# Side-chain swaps in an antibody Fv against DnaA

The target is the chromosomal replication initiator DnaA from Sphingopyxis.

Target sequence: MTASPLDPRQLARDADAPLAVVRFLFAAAEDDPTLVRLIRGGALDQETVKLRRAIILVSKLHAYASLPQIGRALNRDHSSIQRSLNEAIQMLVEDASFRALCRQIVQTCARFRSAA

Starting Fv, with VH and VL each numbered sequentially: VH: EVQLLESGGGLVQPGGSLRLSCAASGFTVEYTIMSWVRQAPGKGLEWVSAITEEEGNTYYADSVKGRFTISRDNSKNTLYLQMNSLRAEDTAVYYCAKSFYIRAIYRFWGQGTLVTVSS VL: DIVMTQSPDSLAVSLGERATINCKSSQSLLSSKNKRNFLAWYQQKPGQPPKLLIYWADILKSGVPDRFSGSGSGTDFTLTISSLQAEDVAVYYCQQDLIFPTTFGQGTKVEIK

In silico complex, binder last:
């Protein structure tokens, strides 16, 4: 029996999405495939929504990904991504826990930057 | 991979003090809710203290308020528990625990360090 | 503070049979805003730290055997082991994470009959 892949590269290929965005997704999910599926699925609870917003914001700010690219990584259309991005910008100002989440995602993924 | 390693436990007399450390790797302690949870011999789990991400708000169980202080050193990525005025009922294995980034659900636990308070 | 009460305190079950553990909270753990129950289940074997099994009442953590399941909402929750295996002998704890102080049930010891 095969579990869902824990390989960000495979998901990036399957979704035709930037590896950087998919790595942010896995960082937000702490490499838990169940949480990756929840984030990419239709769950509307505030905790899952907060994770999606963080991934979207970080992907725009640090990977310069387009809305369609982020949408493919999160299994969502680009208009949904735009609405979530607007909400994420507001949360960044208002919510210390959300700011910490965004920074943790970026910090966790820093090791995947090209060797400079 | 996330790793947590507690240290600093030992035998101490009532009224004494002890400082526990939890060295963390695989994530940034500053951006995570970190907690201490203890377990007296043969007893259940008791949450002791937490420190929140970034702002570092601290929370304590009533049983330890005023005697214990949770802190962290972000440059060493290490969590601490300063325990003062120790009592026999503080005897326990003390676990360092990491939550998911945004909730106090403890996905990762250290192996624990034993604190024994007796004369 | 939210008090978490487990029942039974201990449970003896034959291999391959169903084990059921109940957990009751003194306040609802269902966040109307979030639509999630902030309850987790942990397994602890002798000499080991606790291990997360289930979070948000019914989400099985990755790597946990599917014979484990969680159910319930509000104040009443259940952990079920559909076919008890020898390696499932442990103490099980529920925990609320809705508010500080986060609190645990007193534990339920599961043994082979």

All structures and binding effects here are computed predictions, with no experimental measurement behind them.

## VH I102F

VH Ile102, in CDR-H3, rests against target Glu47, Lys50, Leu51 and Leu101. Swapping it for phenylalanine is predicted to be neutral, so the starting design stays. The ring trades target Leu51 for Ser97 and keeps the other contacts, which suggests that this surface accepts either hydrophobic shape.

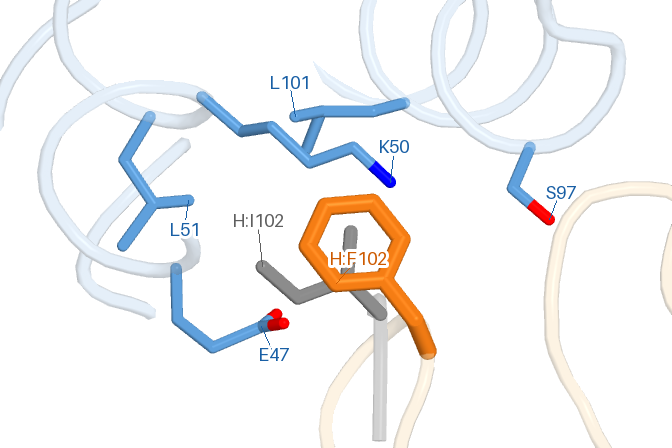
VH I102F, with the old side chain gray, the new one orange, and target Glu47, Lys50, Leu51, Ser97 and Leu101 blue. Only one of the repeated predictions is pictured each time, with dashes for its possible hydrogen bonds; the text counts only contacts that most of the models share.

## VL L60R

VL Leu60, in CDR-L2, only grazes target Thr34. With arginine there, predicted affinity is about the same, and leucine stays. Arginine also just brushes Thr34, so its charge apparently finds no partner.

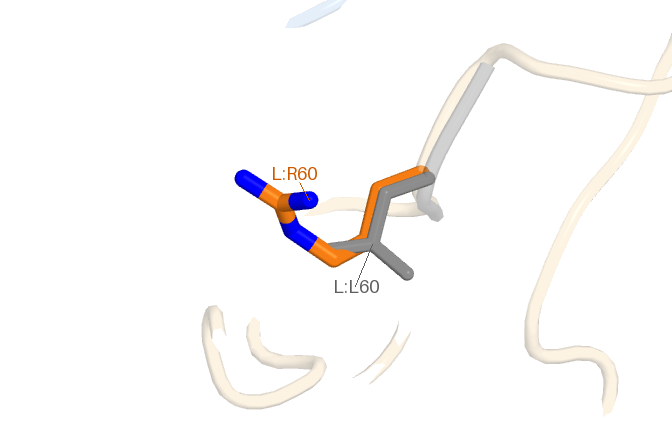
VL L60R, with no target residue near enough to be drawn.

## VH F100L / VL Y55W

VH Phe100 in CDR-H3 lies against target Glu30, and framework residue VL Tyr55 hydrogen-bonds to target Asp32. The mutant comes out level in the prediction and is set aside. Leucine hardly reaches Glu30, and tryptophan gives up the hydrogen bond to lean on target Thr34. Elsewhere, VH Arg103 gains a salt bridge to target Glu47, while VH Thr32 loses its hydrogen bond to target Gln104. Gains and losses may cancel.

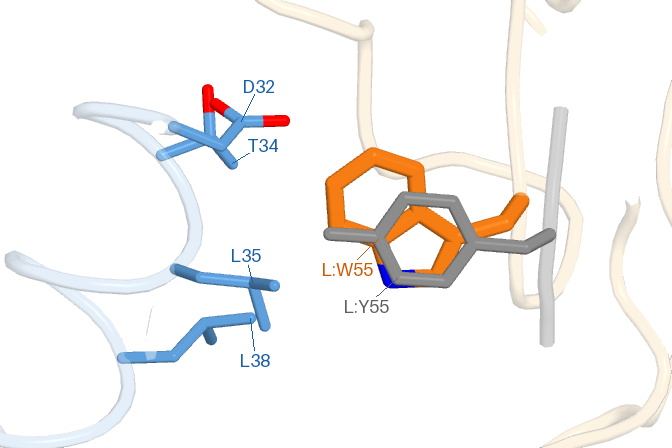
VL Y55W beside target Asp32, Thr34, Leu35 and Leu38.

## VH S99L / VL I59V

VH Ser99 in CDR-H3 skims target Glu30, while VL Ile59 in CDR-L2 sits against target Leu38. By the model, this mutant is about as likely to bind as the start, and neither swap is kept. Leucine makes no lasting target contact, and the shorter valine scarcely reaches Leu38. A new salt bridge from VH Arg107 to target Asp32 may offset the looser packing.

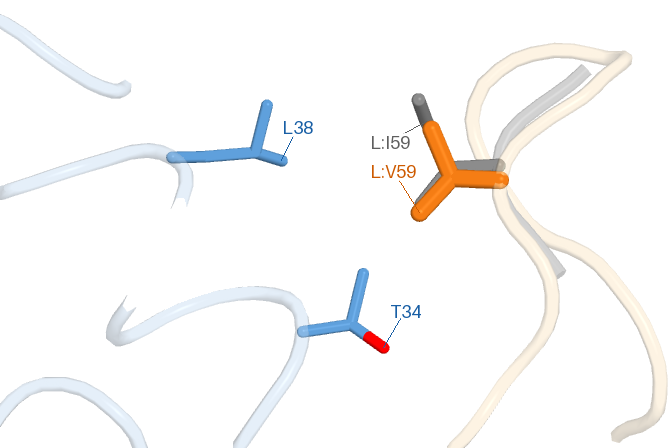
VL I59V near target Thr34 and Leu38.

## VL S62G

VL Ser62, in CDR-L2, touches target Pro33. The swap to glycine is predicted to be beneficial, making this the best design so far. The Pro33 contact gives way to a backbone hydrogen bond with target Asp32. Having no side chain probably lets the main chain approach this target loop more closely or at a better angle.

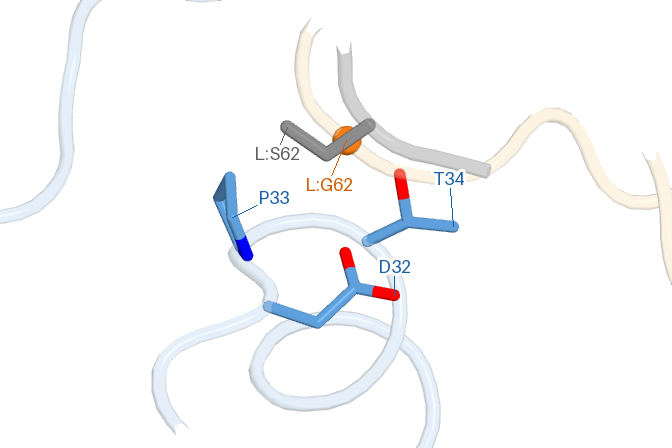
VL S62G next to target Asp32, Pro33 and Thr34.

## VH Y31Q/F100N

In the best design so far, VH Tyr31 of CDR-H1 covers target Ala100, Arg103 and Gln104, and VH Phe100 meets target Glu30 and Leu35. Predicted affinity is lower with both rings replaced by amides, so the rings stay. Glutamine loses Ala100, and asparagine loses Leu35 despite hydrogen-bonding to Glu30. The backbone hydrogen bond from VH Thr28 to target Gln104 also goes. Reduced nonpolar packing is a plausible cause, though neither swap can be blamed alone.

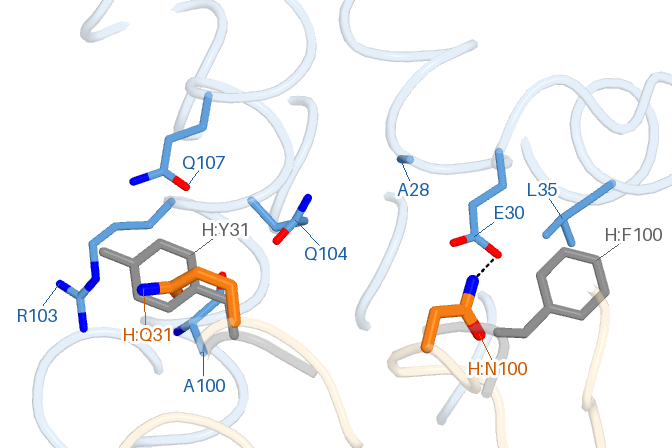
VH Y31Q/F100N with target Glu30, Leu35, Ala100, Arg103 and Gln104.

## VH I102F, with VL Gly62 in place

VH Ile102 now contacts target Glu47 and Leu51. Phenylalanine again leaves predicted affinity essentially unchanged and is not adopted. It keeps Glu47 and exchanges Leu51 for target Lys50, Ser97 and Leu101. Meanwhile, VH Arg107 gains a salt bridge to target Asp32 but loses its hydrogen bond to the backbone of target Glu30, so the changes may balance.

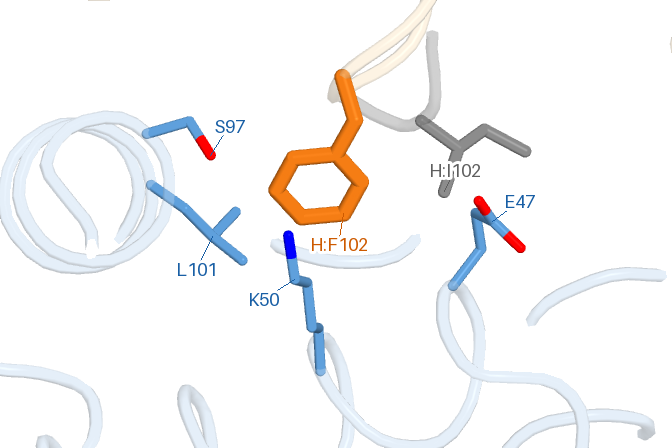
VH I102F, with the old binder overlaid on the new pose, among target Glu47, Lys50, Ser97 and Leu101.

## VL I59V

VL Ile59, resting on target Leu38, is now shortened on its own. The swap is predicted to be neutral, and isoleucine remains. Valine still reaches Leu38, so the extra methyl group seems dispensable.

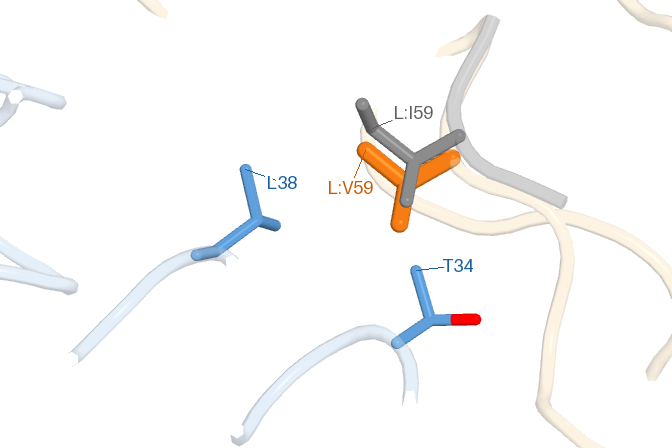
VL I59V alongside target Thr34 and Leu38.

## VH T28S

VH Thr28, in CDR-H1, hydrogen-bonds to target Arg111 and makes a backbone hydrogen bond with target Gln104. The serine mutant ties with the best design so far in the prediction and is not carried forward. The Gln104 bond survives while the Arg111 bond disappears, suggesting that the latter contributes little.

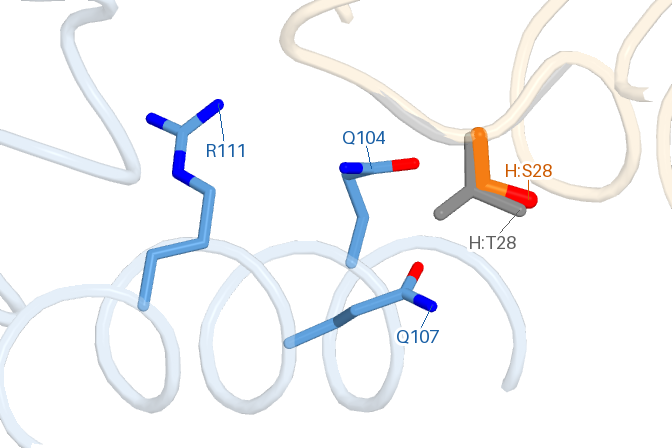
VH T28S near target Gln104, Gln107 and Arg111.

## VL Y55Q

At this stage VL Tyr55 makes only glancing contact with target Asp32, Thr34, Leu35 and Leu38. Glutamine comes out ahead in the prediction and joins VL Gly62 in the best design so far.

Glutamine itself merely brushes Leu35, but CDR-H3 rearranges its contacts. VH Phe100 reaches target Leu51 and VH Arg107 forms a salt bridge with Asp32, while VH Tyr101 leaves target Ala28, Glu30 and Gln104. The benefit may be indirect, with removal of a bulky ring letting the loop settle differently.

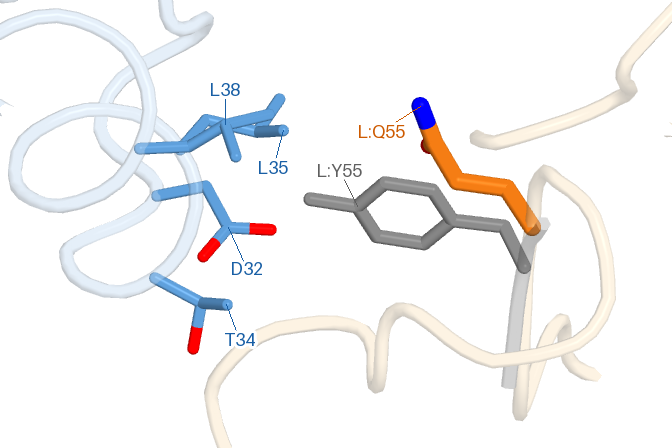
VL Y55Q facing target Asp32, Thr34, Leu35 and Leu38.

## VH F100W

VH Phe100 now nestles among target Glu30, Leu35 and Leu51. The tryptophan mutant is less likely to bind, by the model, and is dropped. The indole keeps those neighbors and adds a hydrogen bond to the backbone of target Ala28. However, VH Arg107 loses its packing against target Asp32, and VH Phe108 parts from Glu30. The larger ring may push the rest of the loop out of place.

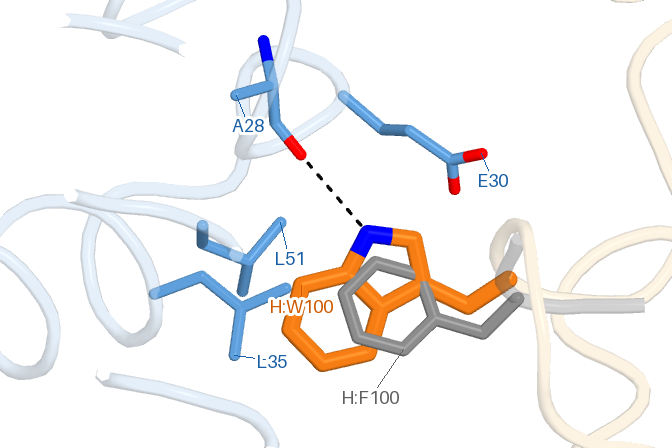
VH F100W among target Ala28, Glu30, Leu35 and Leu51.

## VL Q55F

This swap puts a ring back in place of VL Gln55, which lightly touches target Leu35. It is predicted to be deleterious, so glutamine stays. Phenylalanine does pack against Leu35, but VH Phe100 loses target Leu51 and VH Phe108 loses target Glu30. As with tyrosine, an aromatic ring here seems to hinder the seating of CDR-H3.

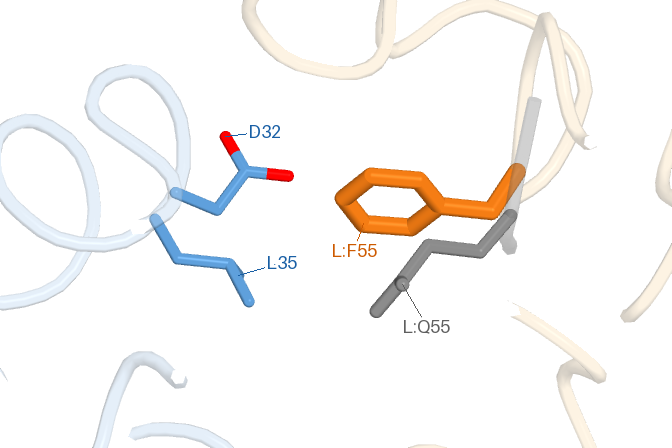
VL Q55F beside target Asp32 and Leu35.

## VH Y101P/I102F

In the best design so far, VH Tyr101 packs only against target Leu101, and VH Ile102 only against target Ser97. Predicted affinity is higher for the double mutant, and both swaps are kept. Proline holds the Leu101 contact, while phenylalanine spans target Lys50, Ser97 and Leu101.

Proline may stiffen the loop in a shape that presents the neighboring ring well. I102F alone is neutral in earlier backgrounds, but neither swap is isolated in this one, so the credit belongs to the pair.

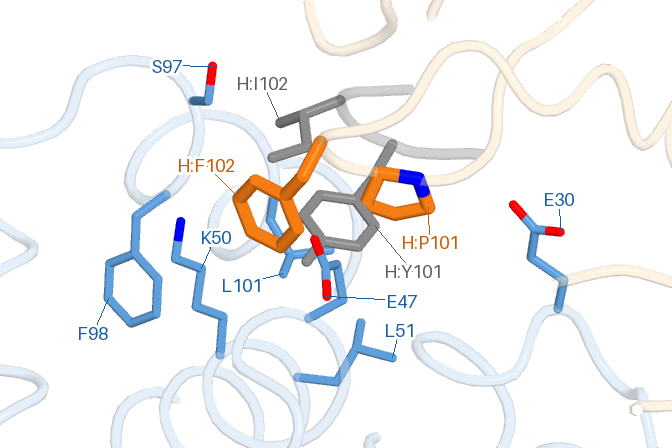
VH Y101P/I102F with target residues including Lys50, Leu51, Ser97 and Leu101.

## VL G62I

VL Gly62 makes its backbone hydrogen bond with target Asp32. Replacing it with isoleucine puts the mutant far behind in the prediction, and glycine is retained. The branched side chain presses on target Asp32 and Pro33, the hydrogen bond vanishes, and VH Arg107 loses its salt bridges to target Glu30 and Asp32. Together with the serine result, this suggests that a side chain here obstructs close approach to the acidic loop.

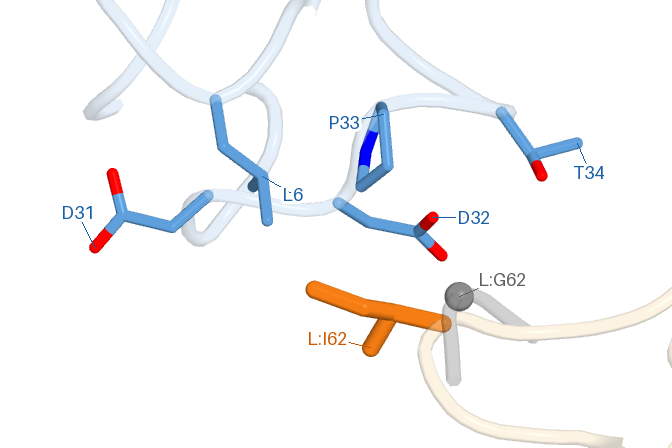
VL G62I near target Asp31, Asp32, Pro33 and Thr34.

## VL N34T/K61R

VL Asn34 in CDR-L1 lies against target Asp45 and Gln46 and hydrogen-bonds to the Gln46 backbone. VL Lys61 in CDR-L2 just reaches target Asp32 and Thr34. The mutant has lower predicted affinity, and neither swap is kept.

Threonine preserves the packing but not the hydrogen bond. The new arginine forms salt bridges with target Glu30 and Asp32, while VH Arg107 loses its own to the same residues. Competition between the arginines, the missing hydrogen bond, or both could be responsible.

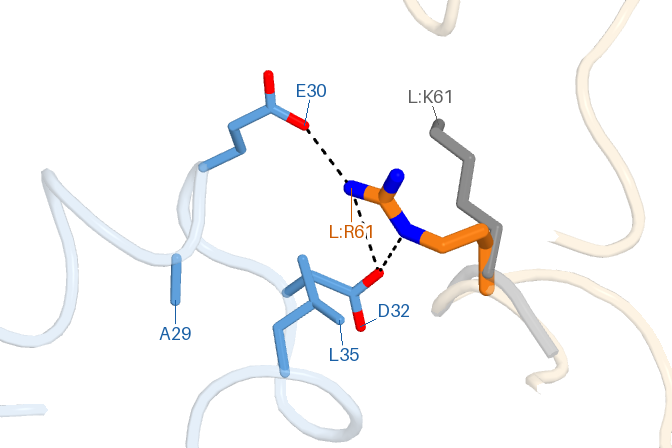
VL K61R with target Ala29, Glu30, Asp32 and Leu35.

## VH Y101P/I102F with VL Y55Q/S62G

The best design overall carries these four swaps and, by the model, is far more likely to bind than the start.

Its sequence: VH: EVQLLESGGGLVQPGGSLRLSCAASGFTVEYTIMSWVRQAPGKGLEWVSAITEEEGNTYYADSVKGRFTISRDNSKNTLYLQMNSLRAEDTAVYYCAKSFPFRAIYRFWGQGTLVTVSS VL: DIVMTQSPDSLAVSLGERATINCKSSQSLLSSKNKRNFLAWYQQKPGQPPKLLIQWADILKGGVPDRFSGSGSGTDFTLTISSLQAEDVAVYYCQQDLIFPTTFGQGTKVEIK

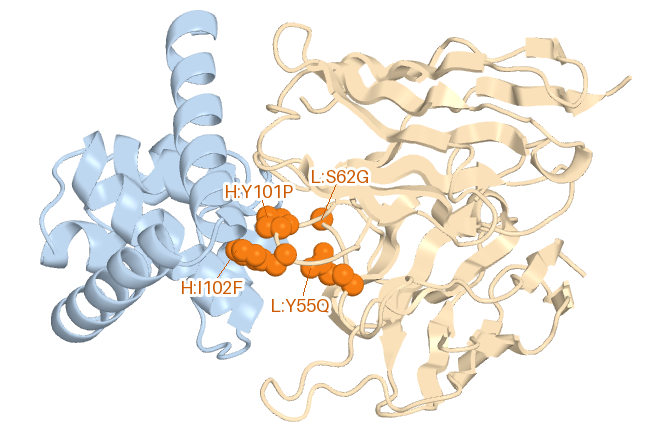
The whole complex, with the target pale blue, the binder pale orange and the side chains changed from the start as orange spheres.

The predictions favor a CDR-H3 with a hydrophobic center and charged flanks. VH Phe100 covers target Leu35 and Leu51, and the VH Pro101 and Phe102 pair meets the patch around target Leu101. Basic side chains suit the surrounding acids: VH Lys98 pairs with target Glu30, VH Arg107 with target Glu30 and Asp32, VH Arg103 with target Glu47, and, from CDR-L1, VL Arg36 with target Asp45.

Along the target helix from Ser97 to Gln104, the modelled interface uses the ring of VH Tyr31, hydrogen bonds from VH Thr28, Thr32 and Glu53, and a salt bridge from VH Glu54 to target Arg103. Near target Asp32 and Leu35, the predictions prefer less bulk, with glycine at VL 62 and glutamine at VL 55.

They disfavor a side chain at VL 62, especially a bulky one, tyrosine or phenylalanine at VL 55, tryptophan at VH 100, and amides at VH 31 and 100 together. More generally, they warn against winning a local contact at the expense of its neighbors' packing and salt bridges.